Researcher: The target is the putative prophage protein Ps3 from Oscillatoriales.

Its sequence is: MKSALDVARYFLCRVDREAGDTISGLKLQKLVYYAQAWSLVFRSQPLFDRDIEAWVSGPIVRDVWDQYKAYKYSDIPAPDNFEEEFDEDEIEVLEEVWNAYGELSAKHLAELTQSETPWLNARQGLEPAETSTKIISREDMKSCYAPLVEA

The starting minibinder is: MRLMRRFVIEIRKIFVTVKDTEERRILIRGVQQFVKDNPKATLEEVEDKALSLAKALGKPEQIEQVKALYEEYKKLQ

In silico complex, binder last:
């Protein structure tokens, strides 16, 4: 089992900095969210053992927030040393997430998560700007993103 | 199997560009609910649902994008 911070560091290292690409905390959080959601679908198990909260801005993993909140809206640099080795199945999920979502802006990623049932269900009964730390259901994430076509 | 997931993701990415929040949610959740209710749906059936939703809300740009996406994915079957 990896940590949420290990997953975050994978994506920070994946950003093509030589091409001038950057990544904000908002975008990082959404990629970490999708990594967990797709791990539940693809591998039938979580990538990390942390809850995801339904904040106004979309899904947030608290550990990732605490680590990177000092950067505010600025680029988060790649970590100096990142030695965590993901298993082949885990890398497959992380790369699928990057290929599907990595080119979307932070704004579009946030809007996408805010339009899908896992976040919406956790926000049910709340005003749009109401602060909440309600937990996004893993069952809802799995059902939202599961393959629904039998071969 | 991977093909249907990618197709649905790409449809959601098309619909996320709709500026009105409620219309965007109707489009994205409508496709999500259809796929959940119809686990054996074909790519064409999912396209038809996405087009029906976009037509009901008067979204011609997204209609064209969904049609183009389907033609691309049809070749991969």
């Amino acid at each position: 089992m990896k940590s949420a911070l290990d997953v975050a560091r994978y994506f920070l290292c994946r950003v093509d900095r030589e091409a001038g690409d950057t990544i904000s905390g908002l975008k990082l959080q959404k990629l970490v969210y999708y990594a967990q959601a797709w791990s539940l679908v693809f591998r039938s198990q979580p990538l990390f053992d942390r809850d995801i909260e339904a904040w106004v801005s979309g899904p947030i993993v608290r550990d990732v927030w605490d680590q990177y909140k000092a950067y505010k809206y600025s680029d988060i640099p790649a970590p100096d040393n990142f030695e965590e080795e993901f298993d082949e199945d885990e890398i497959e999920v992380l790369e699928e997430v990057w290929n599907a979502y990595g080119e979307l802006s932070a704004k579009h990623l946030a809007e996408l998560t805010q339009s899908e049932t896992p976040w919406l269900n956790a926000r049910q009964g709340l005003e749009p700007a109401e602060t909440s730390t309600k937990i996004i259901s893993r069952e809802d994430m799995k059902s939202c993103y599961a393959p629904l076509v039998e071969a | 199997m991977r093909l249907m997931r990618r197709f649905v993701i790409e449809i959601r990415k098309i619909f996320v560009t709709v500026k009105d929040t409620e219309e965007r949610r109707i489009l994205i959740r409508g496709v999500q609910q259809f796929v959940k209710d119809n686990p054996k749906a074909t790519l064409e059936e999912v396209e038809d649902k996405a087009l029906s939703l976009a037509k009901a809300l008067g979204k011609p740009e997204q209609i064209e994008q969904v049609k183009a996406l389907y033609e691309e994915y049809k070749k991969l079957q």

Modeller: All the structures here, and every verdict on whether a mutation strengthens, weakens or preserves binding, are computed rather than measured.

Researcher: What happens on mutating the binder's arginine 25 to asparagine?

Modeller: The variant ranks far lower. From helix 2, Arg25 hydrogen-bonds to the target's Gln114 backbone and lies against Ser115 and Leu120. Asparagine touches only Ser115, and its hydrogen bond there apparently cannot make up for the lost reach.

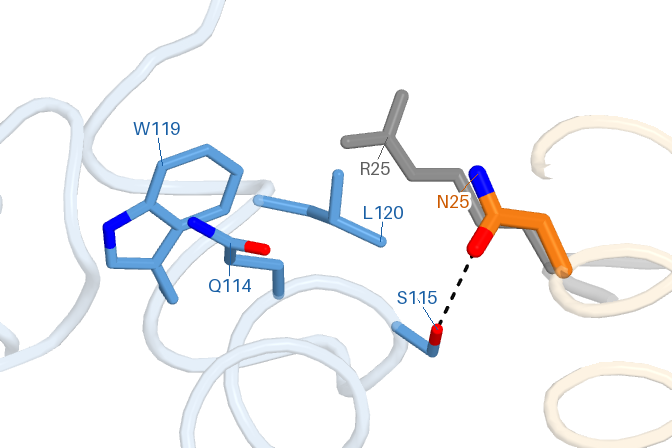
Arginine 25 to asparagine, with the old side chain gray, the new one orange, and target residues Gln114, Ser115, Trp119 and Leu120 blue. These views use one predicted model apiece and draw its polar contacts as dashes; the text goes by what most predictions agree on, which may be fewer bonds.

Researcher: And arginine 25 to phenylalanine?

Modeller: That is predicted to diminish binding sharply. The ring only grazes the target's Ser115 and cannot donate a hydrogen bond to Gln114. Both replacements suggest that this position needs length combined with a polar tip.

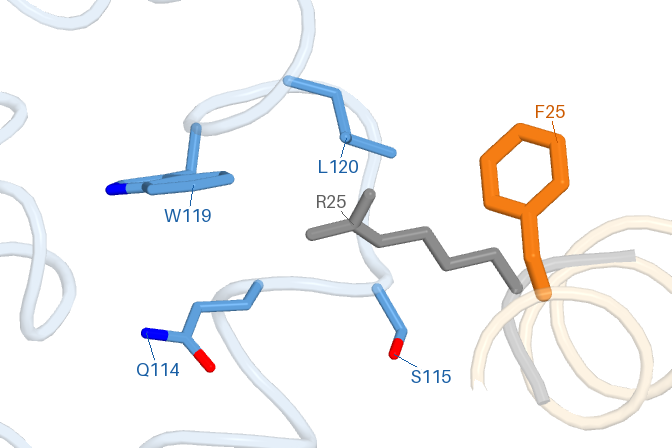
Arginine 25 to phenylalanine, beside target residues Gln114, Ser115 and Leu120.

Researcher: Further along helix 2, what about glutamine 32 to leucine?

Modeller: It ranks far below the parent sequence. Gln32 hydrogen-bonds to the target's Thr117 and rests against Cys144. Losing the amide may be the cause, but the variant cannot be placed reliably on the target, so its contacts are unknown.

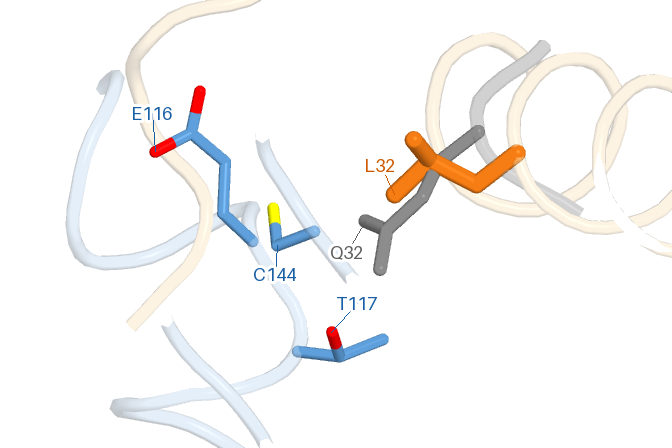
Glutamine 32 to leucine, overlaid on the parent's pose near target residues Glu116, Thr117 and Cys144.

Researcher: How does lysine 13 to isoleucine fare, in helix 1?

Modeller: It is expected to hurt. Both side chains touch the target's Leu104, but only lysine hydrogen-bonds to the Ala100 backbone, so its charged tip probably contributes.

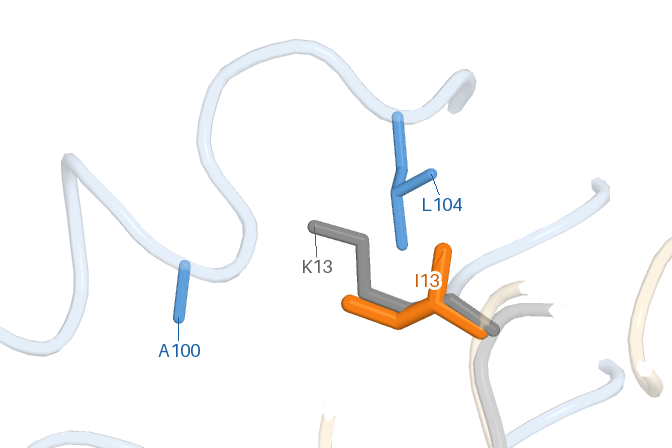
Lysine 13 to isoleucine, with target residues Ala100 and Leu104.

Researcher: What does arginine 24 to tyrosine do?

Modeller: It underperforms badly in silico. Arg24, in helix 2, leans on the target's Glu111, where a positive charge plausibly suits the acidic neighbour. The tyrosine variant has no trustworthy modelled placement, which leaves that explanation tentative.

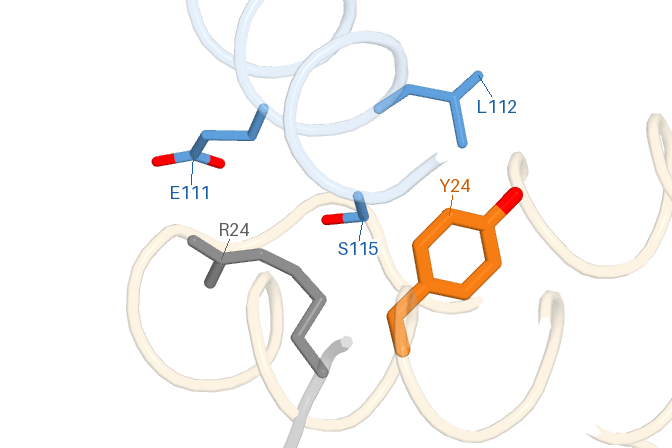
Arginine 24 to tyrosine, overlaid on the parent's pose near target residues Glu111, Leu112 and Ser115.

Researcher: What about lysine 13 to valine?

Modeller: This is expected to reduce affinity greatly. Like isoleucine, valine keeps contact with the target's Leu104 and gives up the bond to Ala100. Its smaller size might account for the steeper drop, though the contacts do not distinguish the two.

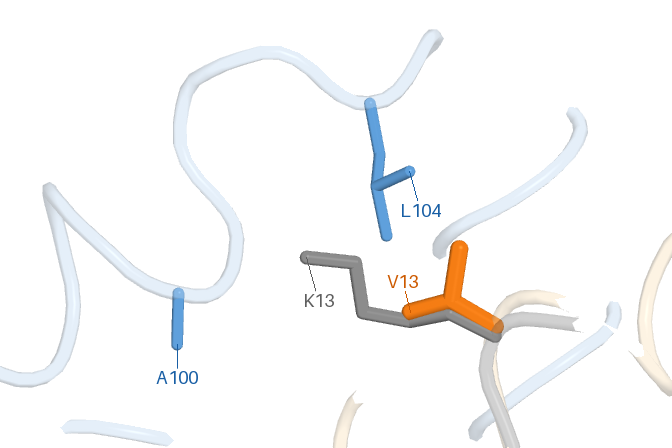
Lysine 13 to valine, with target residues Ala100 and Leu104.

Researcher: And arginine 5 to methionine, early in helix 1?

Modeller: It is predicted to boost binding. Arg5 touches the target's Trp38 and Pro147. Methionine keeps Trp38 and trades Pro147 for Phe42 and Leu148, while the binder's Met4 gains contact with the target's Ala151. A flexible, uncharged side chain seems better suited to this hydrophobic patch. Met5 joins the parent sequence.

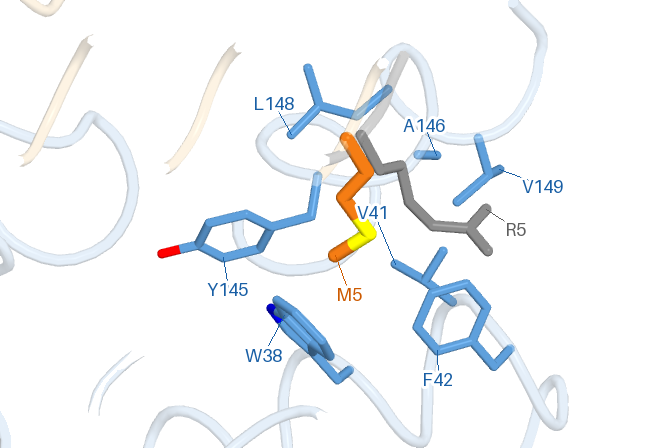
Arginine 5 to methionine, among target residues including Trp38, Phe42 and Leu148.

Researcher: What comes of lysine 36 to isoleucine?

Modeller: The ranking hardly moves. Lys36, in helix 2, rests on the target's Pro147, which isoleucine only brushes. An unfavorable approach between the binder's Glu10 and the target's Glu103 also disappears, so small effects may cancel. Lysine stays.

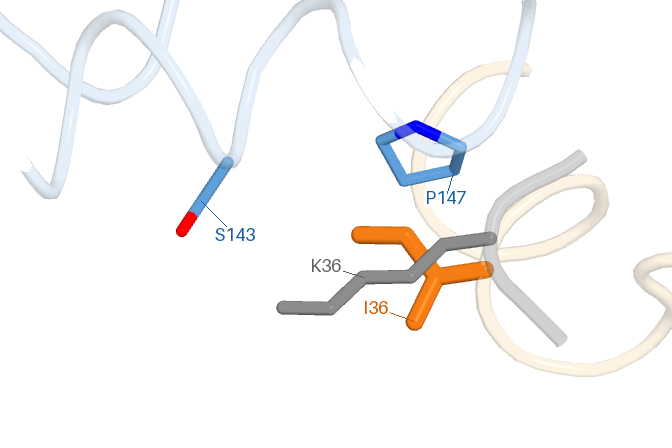
Lysine 36 to isoleucine, beside target residues Ser143 and Pro147.

Researcher: How about isoleucine 9 to glutamate?

Modeller: That ranks much lower. Ile9, in helix 1, sits against the target's Trp38 and Tyr101. Glutamate replaces that packing with a hydrogen bond to Tyr101. Although the binder's Lys13, Ile28 and Gln32 gain contacts, putting a charge against this aromatic surface probably costs more.

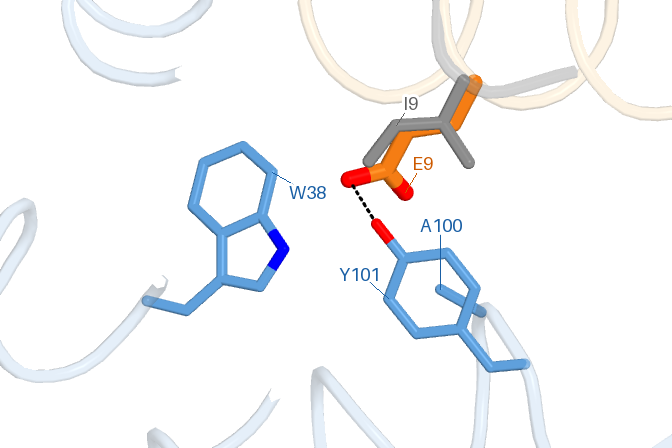
Isoleucine 9 to glutamate, with target residues Trp38, Ala100 and Tyr101.

Researcher: And arginine 2 to lysine?

Modeller: Predicted binding is about the same. Arg2 touches the target's Phe42 and forms salt bridges with Glu92 and Glu96. Lysine instead hydrogen-bonds to the backbone of Val149 and Ala151, while the binder's Lys36 leaves the target's Pro147. It looks like an even trade, and the parent sequence keeps arginine.

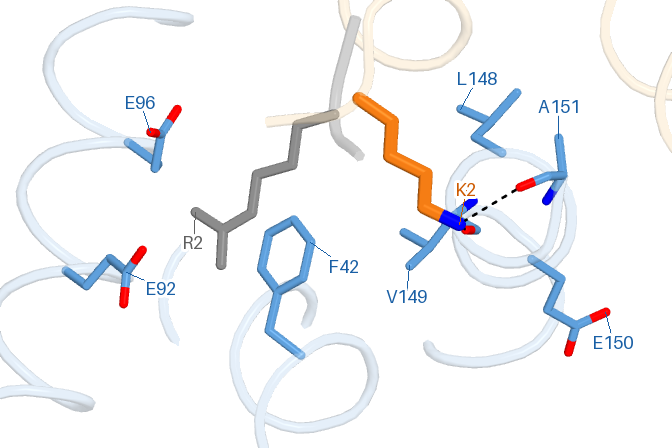
Arginine 2 to lysine, with target residues including Phe42, Glu92, Glu96, Val149 and Ala151.

Researcher: What does methionine 5 to glutamate do?

Modeller: It is expected to hurt considerably. Glutamate touches the target's Leu148 and Val149 and bonds to the latter's backbone, but abandons Trp38 and Phe42. The binder's Met4 also loses the target's Ala151. Covering those aromatic rings appears to be worth more than the hydrogen bond.

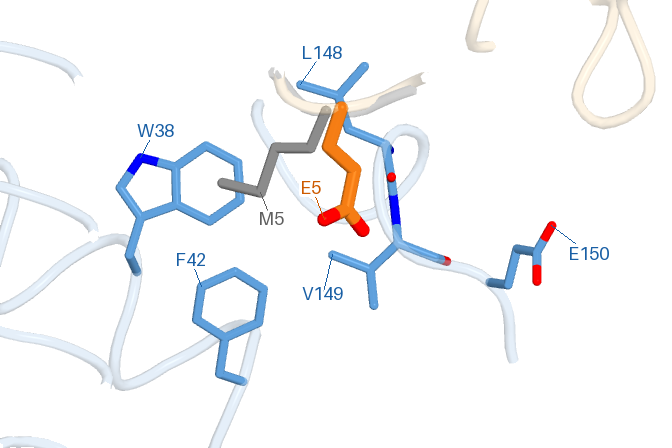
Methionine 5 to glutamate, near target residues Trp38, Phe42, Leu148 and Val149.

Researcher: With Met5 in place, how does lysine 13 to isoleucine fare?

Modeller: It again underperforms in silico. In this parent sequence, Lys13 forms a salt bridge with the target's Glu103 as well as bonding to Ala100. Isoleucine retains only Leu104, and easing the repulsion between the binder's Glu10 and the target's Glu103 apparently does not compensate.

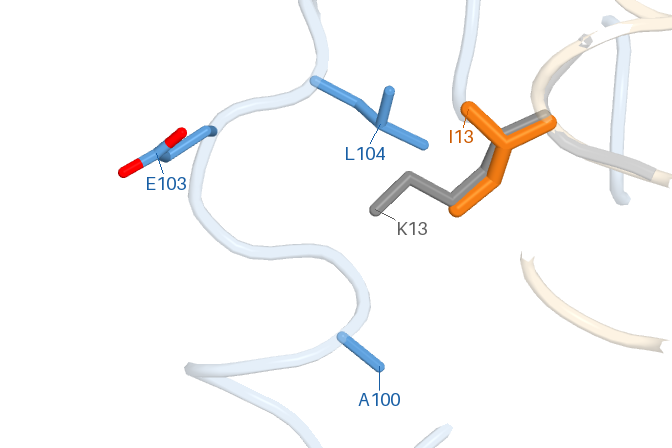
Lysine 13 to isoleucine, with target residues Ala100, Glu103 and Leu104.

Researcher: And methionine 5 to tryptophan?

Modeller: The two rank about level. Tryptophan keeps the target's Trp38, Phe42 and Leu148, adding contact with Glu96 and a hydrogen bond between its own backbone and that of Leu148. The patch seems to accept a larger hydrophobic residue without rewarding it, so methionine remains.

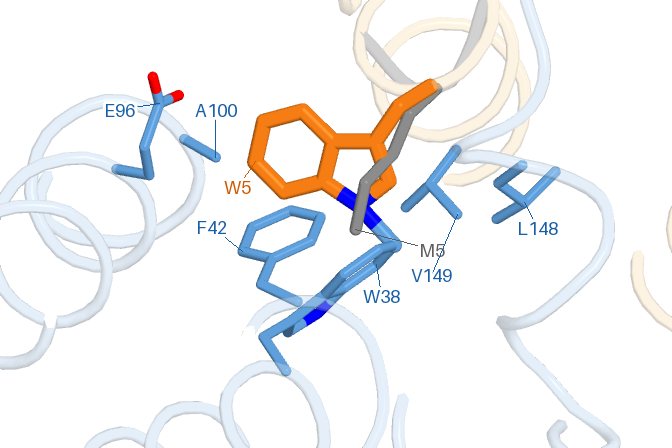
Methionine 5 to tryptophan, among target residues Trp38, Phe42, Glu96 and Leu148.

Researcher: At the binder's N-terminus, what about methionine 1 to serine?

Modeller: That is expected to enhance affinity. Met1 only skims the target's Val149 and Ala151, whereas Ser1 pairs with both through backbone hydrogen bonds. A smaller side chain may let the main chains approach. The binder's Met5 also gains the target's Glu96 and Val149, and its Lys36 hydrogen-bonds to the target's Ser143. Ser1 is carried forward.

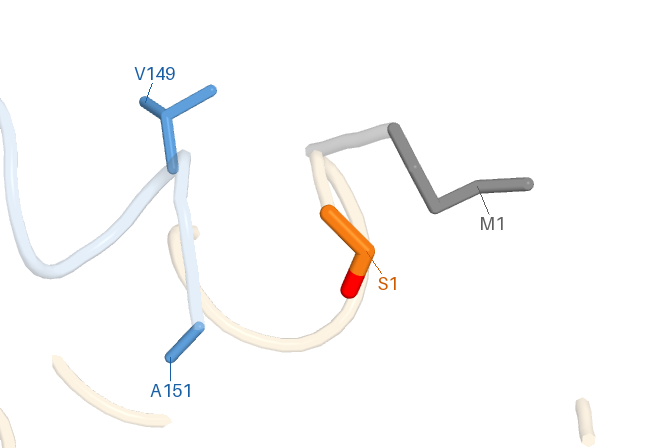
Methionine 1 to serine, beside target residues Val149 and Ala151.

Researcher: What happens with lysine 13 to glutamine?

Modeller: It ranks lower. Glutamine preserves the bond to the target's Ala100 and the contact with Leu104, but loses the packing and salt bridge with Glu103. This suggests that lysine's positive charge matters beyond its hydrogen bond.

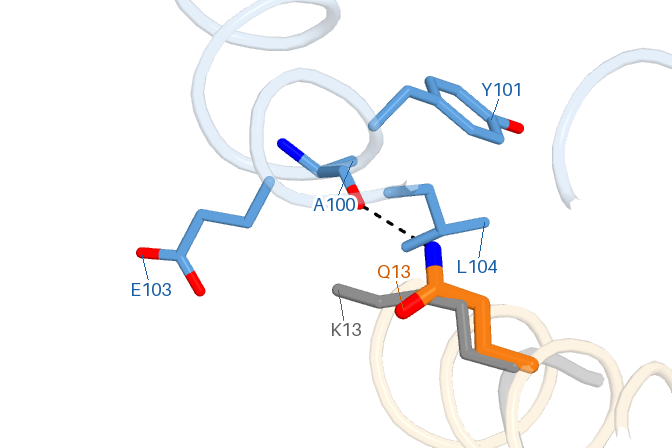
Lysine 13 to glutamine, with target residues Ala100, Glu103 and Leu104.

Researcher: Next door in helix 1, what about arginine 12 to aspartate?

Modeller: It outperforms the parent sequence in silico and is kept. Arg12 forms a salt bridge with the target's Glu116 and touches Leu148, while aspartate meets Leu112 and puts a negative charge near Glu116. Those contacts alone do not explain the gain.

The shorter side chain may let helix 2 settle differently. The binder's Ile28 and Arg29 gain the target's Leu112 and Ser115 respectively, and its Gln32 switches hydrogen-bond partner on the target from Thr117 to Glu116.

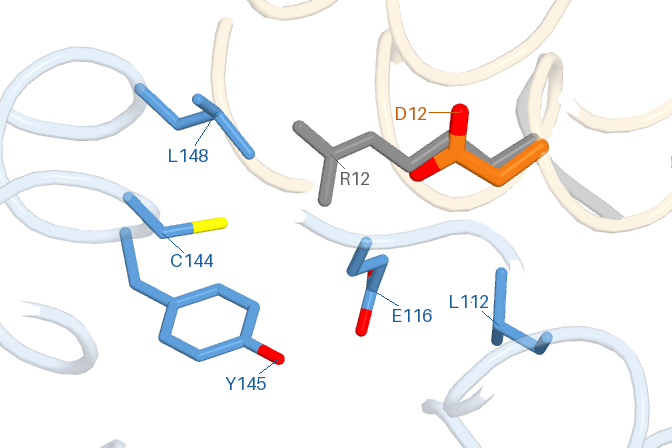
Arginine 12 to aspartate, near target residues Leu112, Glu116 and Leu148.

Researcher: And serine 1 to asparagine?

Modeller: Predicted affinity is essentially unchanged, so serine stays. Asparagine loses the backbone bonds to the target's Val149 and Ala151, keeping only a glancing contact with Val149. Those bonds therefore may not be why serine ranks above methionine, and a smaller, polar residue may be enough.

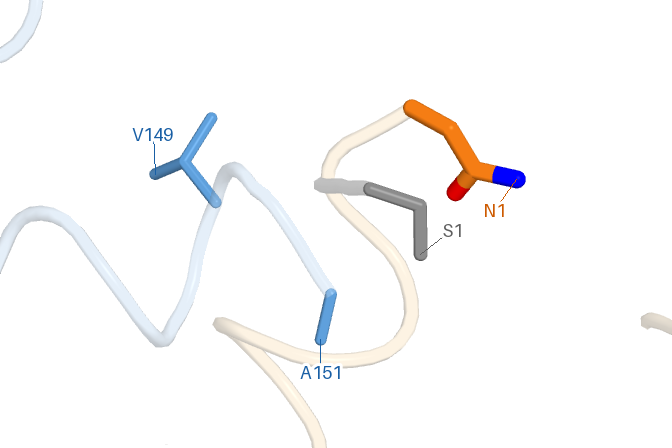
Serine 1 to asparagine, beside target residues Val149 and Ala151.

Researcher: Which design ranks highest overall?

Modeller: The one combining methionine 1 to serine, arginine 5 to methionine and arginine 12 to aspartate. It ranks far above the start, and its interface is predicted with confidence.

Its sequence is: SRLMMRFVIEIDKIFVTVKDTEERRILIRGVQQFVKDNPKATLEEVEDKALSLAKALGKPEQIEQVKALYEEYKKLQ

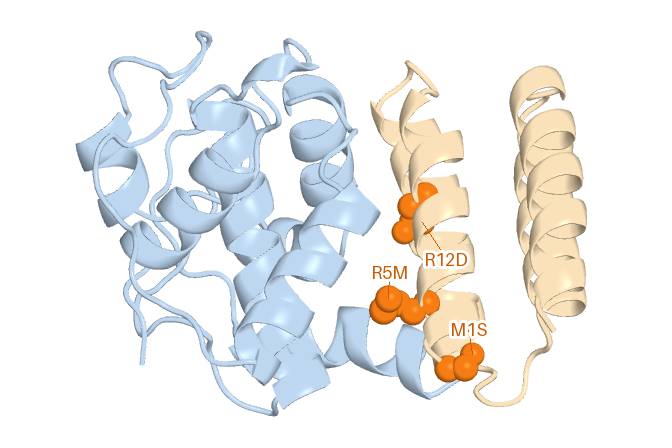
The whole final complex, with the target pale blue, the binder pale orange and the side chains that differ from the start as orange spheres.

Researcher: What does this target want from a binder?

Modeller: On helix 1, the predictions favor hydrophobic side chains against the target's Trp38, Phe42 and Tyr101: methionine or tryptophan at binder position 5 and isoleucine at 9. They favor lysine at 13, reaching the target's Ala100 backbone and Glu103, and aspartate over arginine at 12, possibly for its size. On helix 2, they favor arginine at 24 and 25 and glutamine at 32, long polar side chains that meet the target from Glu111 to Leu120. Position 1 suits serine or asparagine, while 2 and 36 tolerate the replacements tried.

They argue against glutamate at 5 or 9, uncharged residues at 13, aromatic rings at 24 or 25, asparagine at 25 and leucine at 32. At positions 5, 9 and 25, a new hydrogen bond does not rescue predicted binding when the existing packing is lost.